Design review of an antibody Fv against a DUF6894 domain-containing protein

The target is a DUF6894 domain-containing protein from Hyphomicrobiales, or possibly one domain of it: MPRFHFNVHDGYSKSDHEGTELPDWKAARTEAIRLAGMLILDEAERIAREPDWHMDVADERGLILFRLDLTIVEAPVTQGWR

The starting binder is an antibody Fv: VH: EVQLVQSGAEVKKPGSSVKVSCKASGGTSINALYSWVRQAPGQGLEWMGGILVTTGRTNYAQKFQGRVTITADESTSTAYMELSSLRSEDTAVYYCARLNVVNFGLTIWGQGTLVTVSS VL: NFMLTQPHSVSESPGKTVTISCTRSSGSSEGDLVYWYQQRPGSAPTTVIYRDDQRASGVPDRFSGSIDSSSNSASLTISGLKTEDEADYYCQSLHTITLIWVFGGGTKLTVL

Predicted complex (target, then binder):
Amino acid sequence: MPRFHFNVHDGYSKSDHEGTELPDWKAARTEAIRLAGMLILDEAERIAREPDWHMDVADERGLILFRLDLTIVEAPVTQGWR
Amino acid sequence: EVQLVQSGAEVKKPGSSVKVSCKASGGTSINALYSWVRQAPGQGLEWMGGILVTTGRTNYAQKFQGRVTITADESTSTAYMELSSLRSEDTAVYYCARLNVVNFGLTIWGQGTLVTVSS
Amino acid sequence: NFMLTQPHSVSESPGKTVTISCTRSSGSSEGDLVYWYQQRPGSAPTTVIYRDDQRASGVPDRFSGSIDSSSNSASLTISGLKTEDEADYYCQSLHTITLIWVFGGGTKLTVL
Repeated sequence: MPRFHFNVHDGYSKSDHEGTELPDWKAARTEAIRLAGMLILDEAERIAREPDWHMDVADERGLILFRLDLTIVEAPVTQGWR
Repeated sequence: EVQLVQSGAEVKKPGSSVKVSCKASGGTSINALYSWVRQAPGQGLEWMGGILVTTGRTNYAQKFQGRVTITADESTSTAYMELSSLRSEDTAVYYCARLNVVNFGLTIWGQGTLVTVSS
Repeated sequence: NFMLTQPHSVSESPGKTVTISCTRSSGSSEGDLVYWYQQRPGSAPTTVIYRDDQRASGVPDRFSGSIDSSSNSASLTISGLKTEDEADYYCQSLHTITLIWVFGGGTKLTVL
């Protein structure tokens, strides 16, 4: 089975050197979404203060196959609040 | 293949603390869950708590809340369990177990560490 | 919190089939995965089944795991029993979000 690396960027760069064997890249995408949900839940307050969170999923060659981004876009009504 | 090697057996007096280590072979993984499980003589397996390396988040079984501290050092691939205020009923074999949370694969068990608490 | 109940002991003759149950006391098992461990005297546990029904590498195909959601139970089935199957067997529930573990009380399998 191919091996995928799930690298997390949560204000710190956390590299997944071991990786995980999964059947294909579609399985890796599904597990990346599930893993992202668990990590975001654990760190919600930190991410609310610093909303630059993403996960890069790479294959054994180091090619990034996809990236998950969490983006918070504030509405215009909040732009004058400071 | 990942293997877990635990620190050696310990003999402790009541009221003291013990810290058991669990080193994983096979390199660094942020996606590891380390759990600590104990087994008193003639008894079953009892979950004490665990740590998710990625976030450092810990969960402890209610029975051990306040006495157990679980930590991990990702740079050395080592997890630790410290149990304080030891009593004779804490005499047990303490196991570490590791699981990859990306795919929830099979659980890898350490060899166990006997902790004996006696006066 | 909930408990996992296993029979204290089961026994069966070589060549026969045994099923070890693991019943959740309350609540939904949704989001939980079941693991099964074998432990021989003096040894650390080893994984037999992970993720409800997946055999660990090197485990004979006569070992199988199953889930019955309607009865909140899991089962380990061992067919073609051999004397080397004599051991203690533990079920364990893993909650995939909180990562909390719950063990059953264990079952001593005797092969007569």

All structures and outcomes here are computed predictions, not measurements. Binder residues carry H: for the heavy chain or L: for the light chain, and target residues have no prefix. Numbering is sequential along each chain rather than following an antibody scheme.

The site combines a polar loop running from Lys14 through Asp16 and Glu18 to Thr20, the strand residues Phe6 and Val8, and a helical face bearing Arg34, Met38, Leu39 and Asp42. In the starting design, CDR-H1 lies along the loop, CDR-H2 sits mainly against the helix, and CDR-H3 spans both. The light chain adds a contact between L:Leu99 and Met38. Each mutant is made from the running best, which at first is this design.

1. The substitution is H:Asn100 to Arg in CDR-H3, where the asparagine hydrogen-bonds to Thr20. With this change, the complex is predicted to be about as stable as before. The arginine forms salt bridges with Asp16 and Glu18 and a hydrogen bond to the Gly19 backbone. Other contacts appear too, but CDR-H1 loses some of its own, including the bond from H:Asn31 to Asp16, so gains and losses may cancel. The starting design remains the running best.

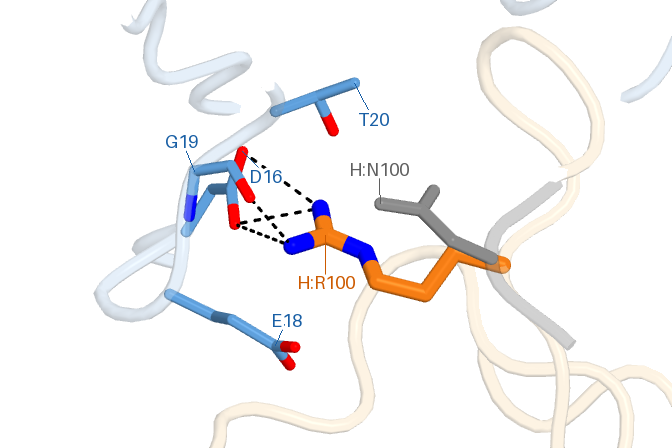
H:Asn100 to Arg is shown with Asp16, Glu18, Gly19 and Thr20, with the old side chain gray, the new one orange and the target residues blue. Here and below, any dashes link polar atoms that lie close in one sampled model; the description keeps to bonds found in a majority of the models.

2. H:Phe104 to Glu replaces a CDR-H3 ring that rests against Arg34. Set against the running best, this mutant is a weaker predicted binder. Its placement on the target is uncertain, so there are no reliable contacts to explain the result. An acid near Arg34 might seem a natural pairing, but any attraction may fail to repay the cost of drawing a charge out of water. The phenylalanine stays.

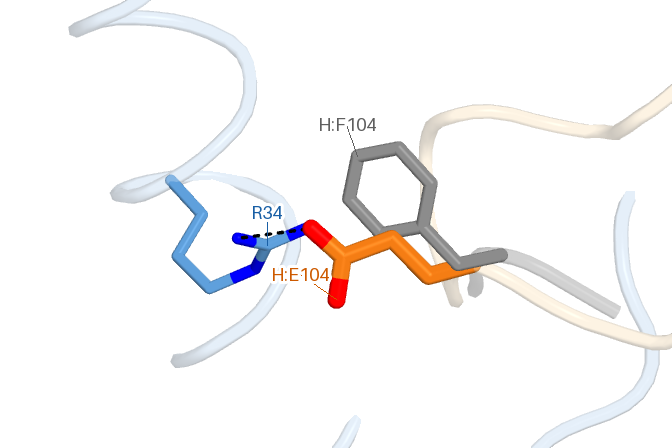
H:Phe104 to Glu is shown beside target Arg34.

3. H:Thr55 to Arg alters a CDR-H2 residue that hydrogen-bonds to Asp42 and lies against Asp42 and Glu43. The predicted effect on binding is unfavorable, and no dependable bound arrangement emerges. Although the charge complements these acids, a long arginine may be unable to reproduce the close fit of the small hydroxyl side chain. The substitution is dropped.

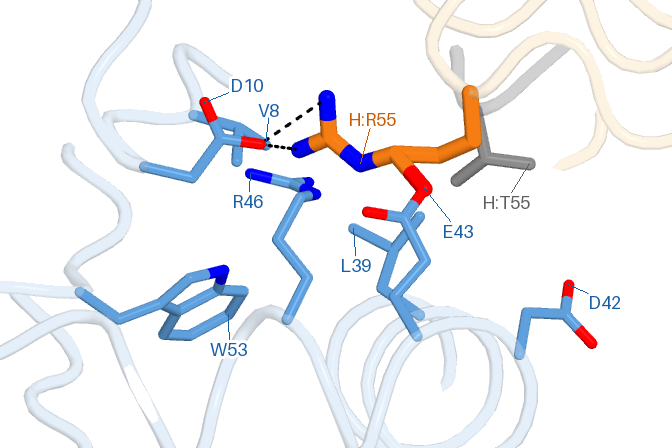
H:Thr55 to Arg is shown among target residues including Leu39, Asp42, Glu43 and Arg46.

4. H:Ser29 to Lys changes a CDR-H1 serine that touches Glu18 and hydrogen-bonds to it. If the binder acquires this lysine, the complex is expected to be less stable. The mutant cannot be positioned with confidence, which leaves the cause open, though lysine may simply be too long for the space. The serine is kept.

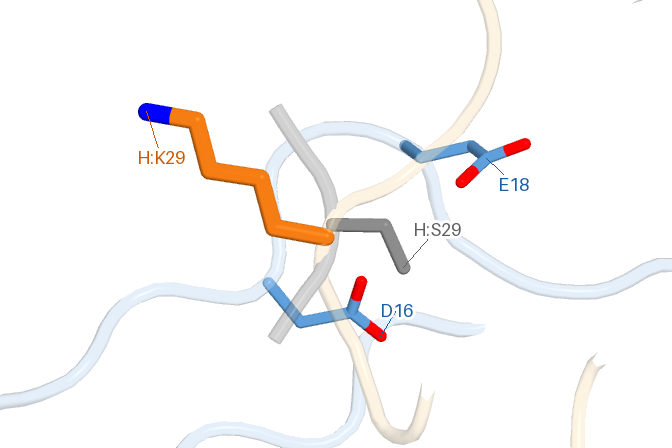
H:Ser29 to Lys is shown near target Asp16 and Glu18, with the mutant overlaid on the earlier design's pose.

5. H:Asn31 to Tyr replaces the CDR-H1 side chain that hydrogen-bonds to Asp16. Compared with the running best, this mutant is predicted to be a far stronger binder. The tyrosine nestles against Phe6, Asp16 and Leu35 and hydrogen-bonds to the Phe6 backbone, while H:Val102 also gains contact with Leu35. The ring probably fills a hydrophobic space between strand and helix, outweighing the contacts that neighboring CDR-H1 residues lose with Glu18 and Val8. This mutant becomes the running best.

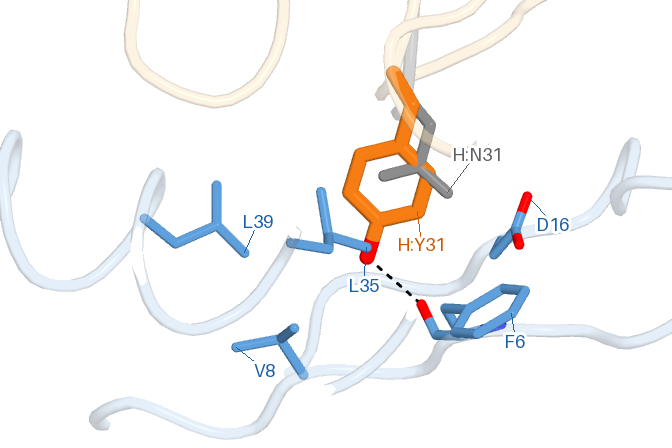
H:Asn31 to Tyr is shown with target Phe6, Val8, Asp16, Leu35 and Leu39.

6. H:Phe104 to Asn removes a ring that, in the running best, only grazes Arg34 and Met38. The computed binding verdict is neutral. The asparagine likewise just brushes Arg34, suggesting that the ring contributes little here. The earlier glutamate may therefore have suffered from its charge, although it was tried in a different background. The running best is unchanged.

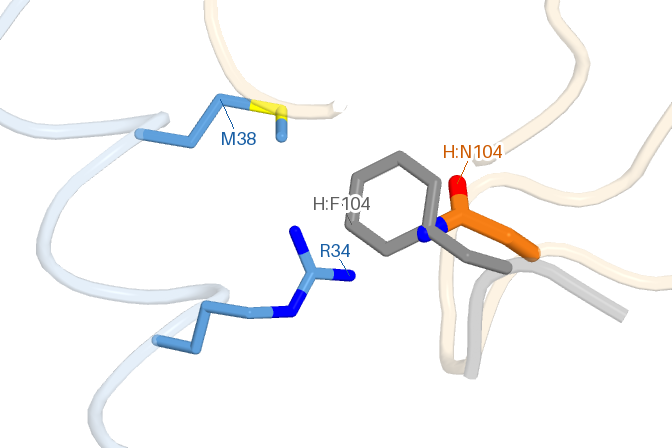
H:Phe104 to Asn is shown with target Arg34 and Met38.

7. L:Ile97 to Tyr enlarges a CDR-L3 residue in marginal contact with Leu41. With tyrosine here, the modelled complex is about as stable as before. The new ring finds no consistent partner on the target, and H:Val102 loses its contact with Leu35. This position probably lies too near the rim for added bulk to matter, and the isoleucine stays.

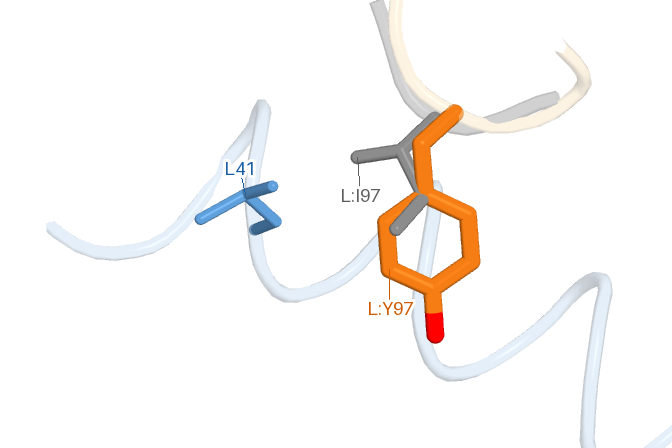
L:Ile97 to Tyr is shown beside target Leu41.

8. H:Arg98 to Asn replaces a CDR-H3 residue that forms a salt bridge with Glu18. This mutant is predicted to bind about as well as the running best. The asparagine makes no lasting target contact, while H:Asn103 gains a hydrogen bond to the Glu21 backbone. Either the salt bridge is worth little, as is common for ion pairs exposed to water, or the new bond may compensate. The arginine is retained.

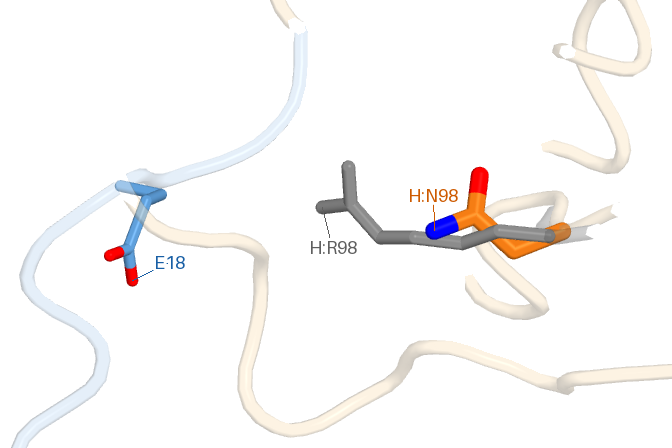
H:Arg98 to Asn is shown beside target Glu18.

9. H:Thr54 to Glu changes a CDR-H2 residue linked to Lys14 by a backbone hydrogen bond. For this substitution, the predicted binding verdict is unfavorable. The glutamate forms a salt bridge with Lys14 and lies against Leu39, but H:Ile30 loses its packing with Lys14 and Asp16. That loss, or the placement of a charge beside a leucine, may cost more than the salt bridge and some packing gained elsewhere return. The substitution is not carried forward.

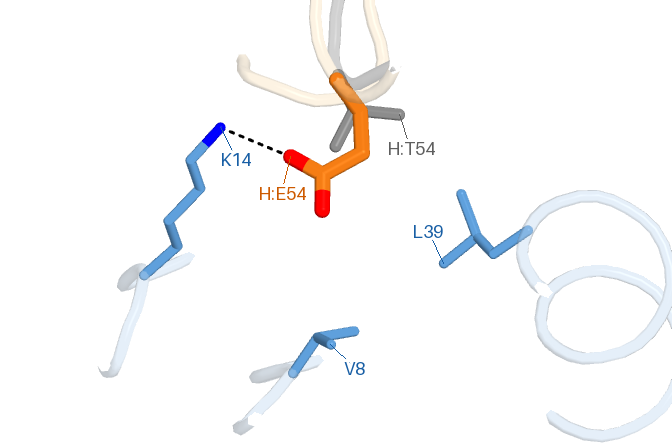
H:Thr54 to Glu is shown with target Val8, Lys14 and Leu39.

10. H:Thr55 to Val exchanges a hydroxyl for a methyl on the residue that touches and hydrogen-bonds to Asp42. Given this change, the complex is expected to be less stable. The valine sits against Asp42 and Glu43, but the hydrogen bond is gone. Because the two side chains are nearly the same shape, the hydroxyl is probably what matters, a reading that also fits the arginine result. The threonine stays.

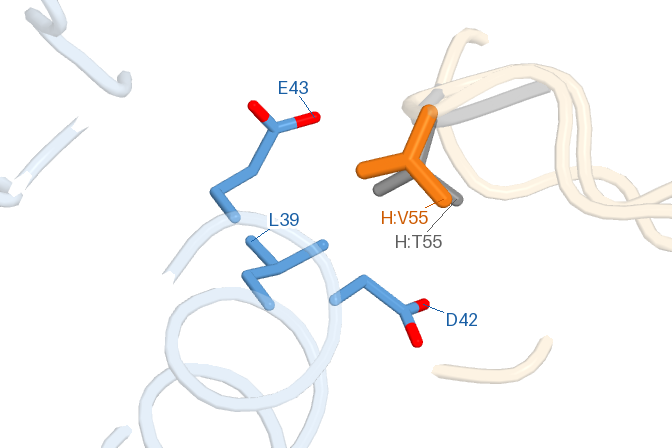
H:Thr55 to Val is shown with target Leu39, Asp42 and Glu43.

11. H:Thr54 to Ile puts a nonpolar side chain at the position that has a backbone hydrogen bond with Lys14. Set against the running best, this mutant is a stronger predicted binder. The hydrogen bond gives way to packing against Lys14 and Leu39. Taken with the glutamate result, this suggests that the leucine and the hydrocarbon stem of the lysine form a surface better suited to a hydrophobic partner. This mutant, which also carries H:Tyr31, becomes the running best.

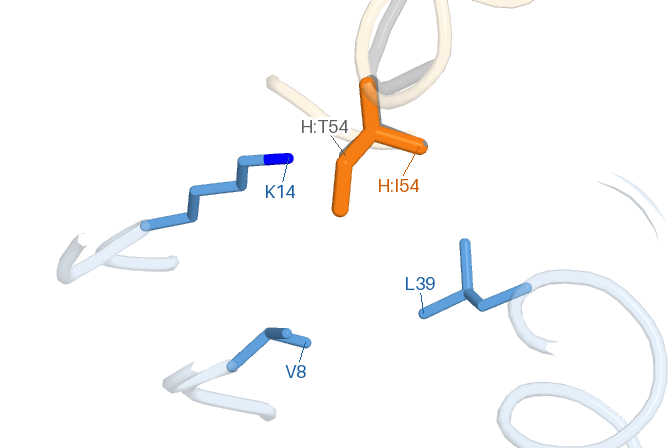
H:Thr54 to Ile is shown with target Val8, Lys14 and Leu39.

12. H:Val102 to Ile adds a carbon to a CDR-H3 residue that rests on Phe6 and Thr20 and has a backbone hydrogen bond with Arg34. The computed effect on binding is unfavorable. The isoleucine keeps that packing and also reaches Glu31 and Leu35, but the bond to Arg34 disappears. Valine may already fill the space, so that extra bulk nudges the loop out of position. The valine is kept.

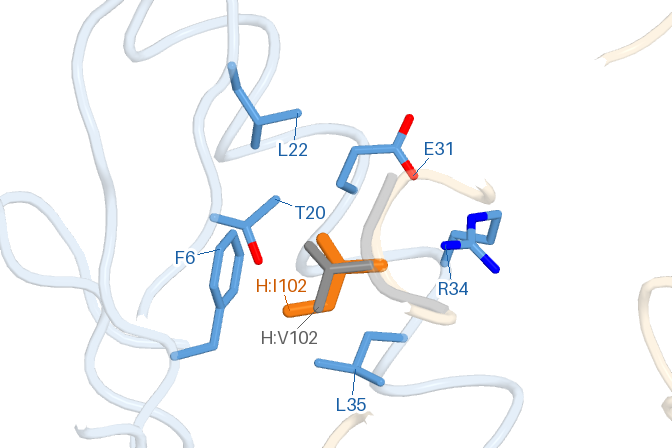
H:Val102 to Ile is shown with target Phe6, Thr20, Leu22, Glu31, Arg34 and Leu35.

13. H:Asn100 to Arg is now made alongside H:Tyr31 and H:Ile54, with the asparagine still hydrogen-bonded to Thr20. If this binder acquires the arginine, the complex is predicted to be more stable. The arginine retains the Thr20 bond, forms a salt bridge with Asp16, lies along Glu18 and hydrogen-bonds to the Gly19 backbone. H:Asn103 trades Thr20 for Leu22 and Glu31, and H:Ser29 loses its bond to Glu18. Unlike in mutant 1, there is no bond from H:Asn31 to Asp16 to give up, which may explain the difference, although the two background substitutions are not tested separately with the arginine. This mutant becomes the running best.

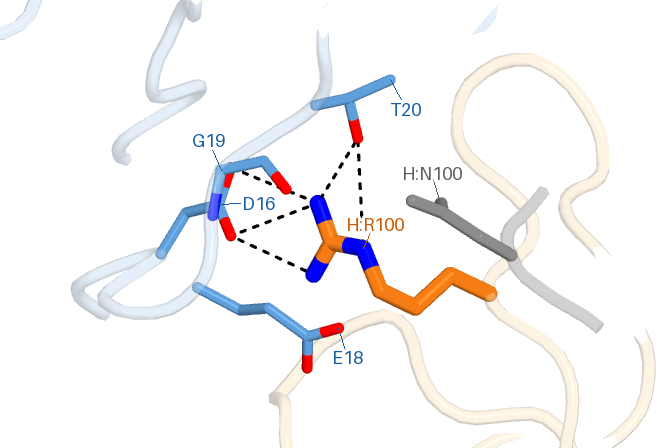
H:Asn100 to Arg is shown with target Asp16, Glu18, Gly19 and Thr20.

14. H:Tyr31 to Phe takes the hydroxyl from a residue that hydrogen-bonds to the Phe6 backbone and contacts Phe6, Asp16 and Leu35. This mutant is modelled as a roughly equivalent binder to the running best. The phenylalanine loses the hydrogen bond but preserves the packing, so the ring probably accounts for most of the gain in mutant 5. The tyrosine remains.

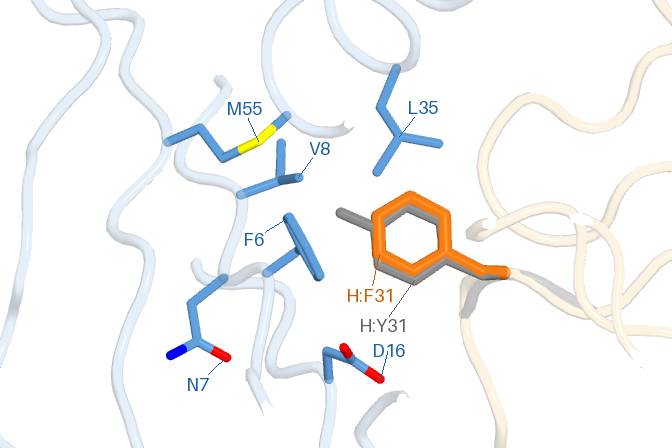
H:Tyr31 to Phe is shown among target residues including Phe6, Val8, Asp16 and Leu35.

15. H:Arg100 to Ile replaces the side chain that engages Asp16, Glu18, Gly19 and Thr20. Here the predicted binding verdict is unfavorable. The isoleucine only skims Glu18 and Thr20, and the salt bridge and hydrogen bonds are lost. This acidic loop appears to need a hydrogen-bond donor, which both asparagine and arginine supply. The arginine is kept.

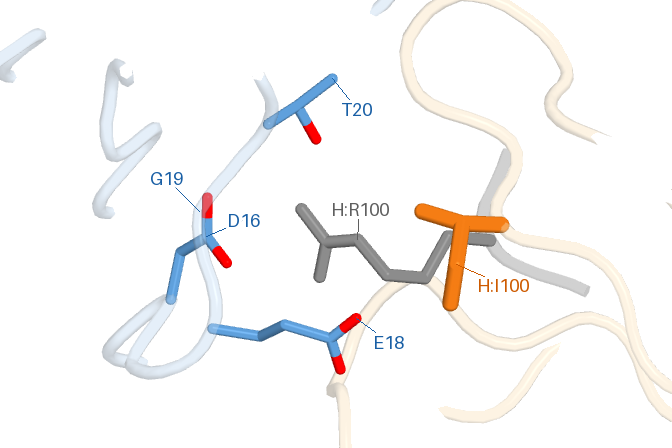
H:Arg100 to Ile is shown with target Asp16, Glu18, Gly19 and Thr20.

The best design overall is mutant 13, which combines H:Asn31 to Tyr, H:Thr54 to Ile and H:Asn100 to Arg. It is predicted to bind far better than the starting design, and its interface is modelled with confidence.

Its sequence is: VH: EVQLVQSGAEVKKPGSSVKVSCKASGGTSIYALYSWVRQAPGQGLEWMGGILVITGRTNYAQKFQGRVTITADESTSTAYMELSSLRSEDTAVYYCARLRVVNFGLTIWGQGTLVTVSS VL: NFMLTQPHSVSESPGKTVTISCTRSSGSSEGDLVYWYQQRPGSAPTTVIYRDDQRASGVPDRFSGSIDSSSNSASLTISGLKTEDEADYYCQSLHTITLIWVFGGGTKLTVL

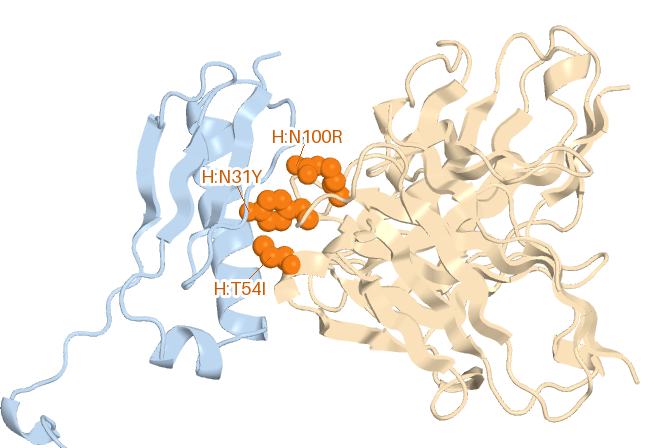
The whole final complex is shown with the target pale blue, the binder pale orange and the side chains that differ from the start as orange spheres.

The predictions favor a binder whose heavy chain carries the interface. They call above all for an aromatic ring at H:31, either tyrosine or phenylalanine, against Phe6 and Leu35. They also favor a hydrophobic side chain at H:54 beside Leu39, the threonine hydroxyl at H:55 for Asp42, and a compact valine at H:102. With those in place, arginine is preferred at H:100 for the loop from Asp16 to Thr20. H:Ile30 on the loop, H:Leu52 and H:Val101 on Met38, and H:Arg57 paired with Asp42 support the modelled interface, but are not varied here.

The predictions are largely indifferent to asparagine at H:98 or H:104 and to tyrosine at L:97. They disfavor extra bulk at H:102 and nonpolar replacements at H:55 and H:100. They also caution against adding a charge merely because its opposite is nearby, since lysine at H:29, arginine at H:55 and glutamate at H:54 or H:104 all weaken predicted binding. On this target, a new charge appears to help when the side chain also fits the local shape and hydrogen bonding.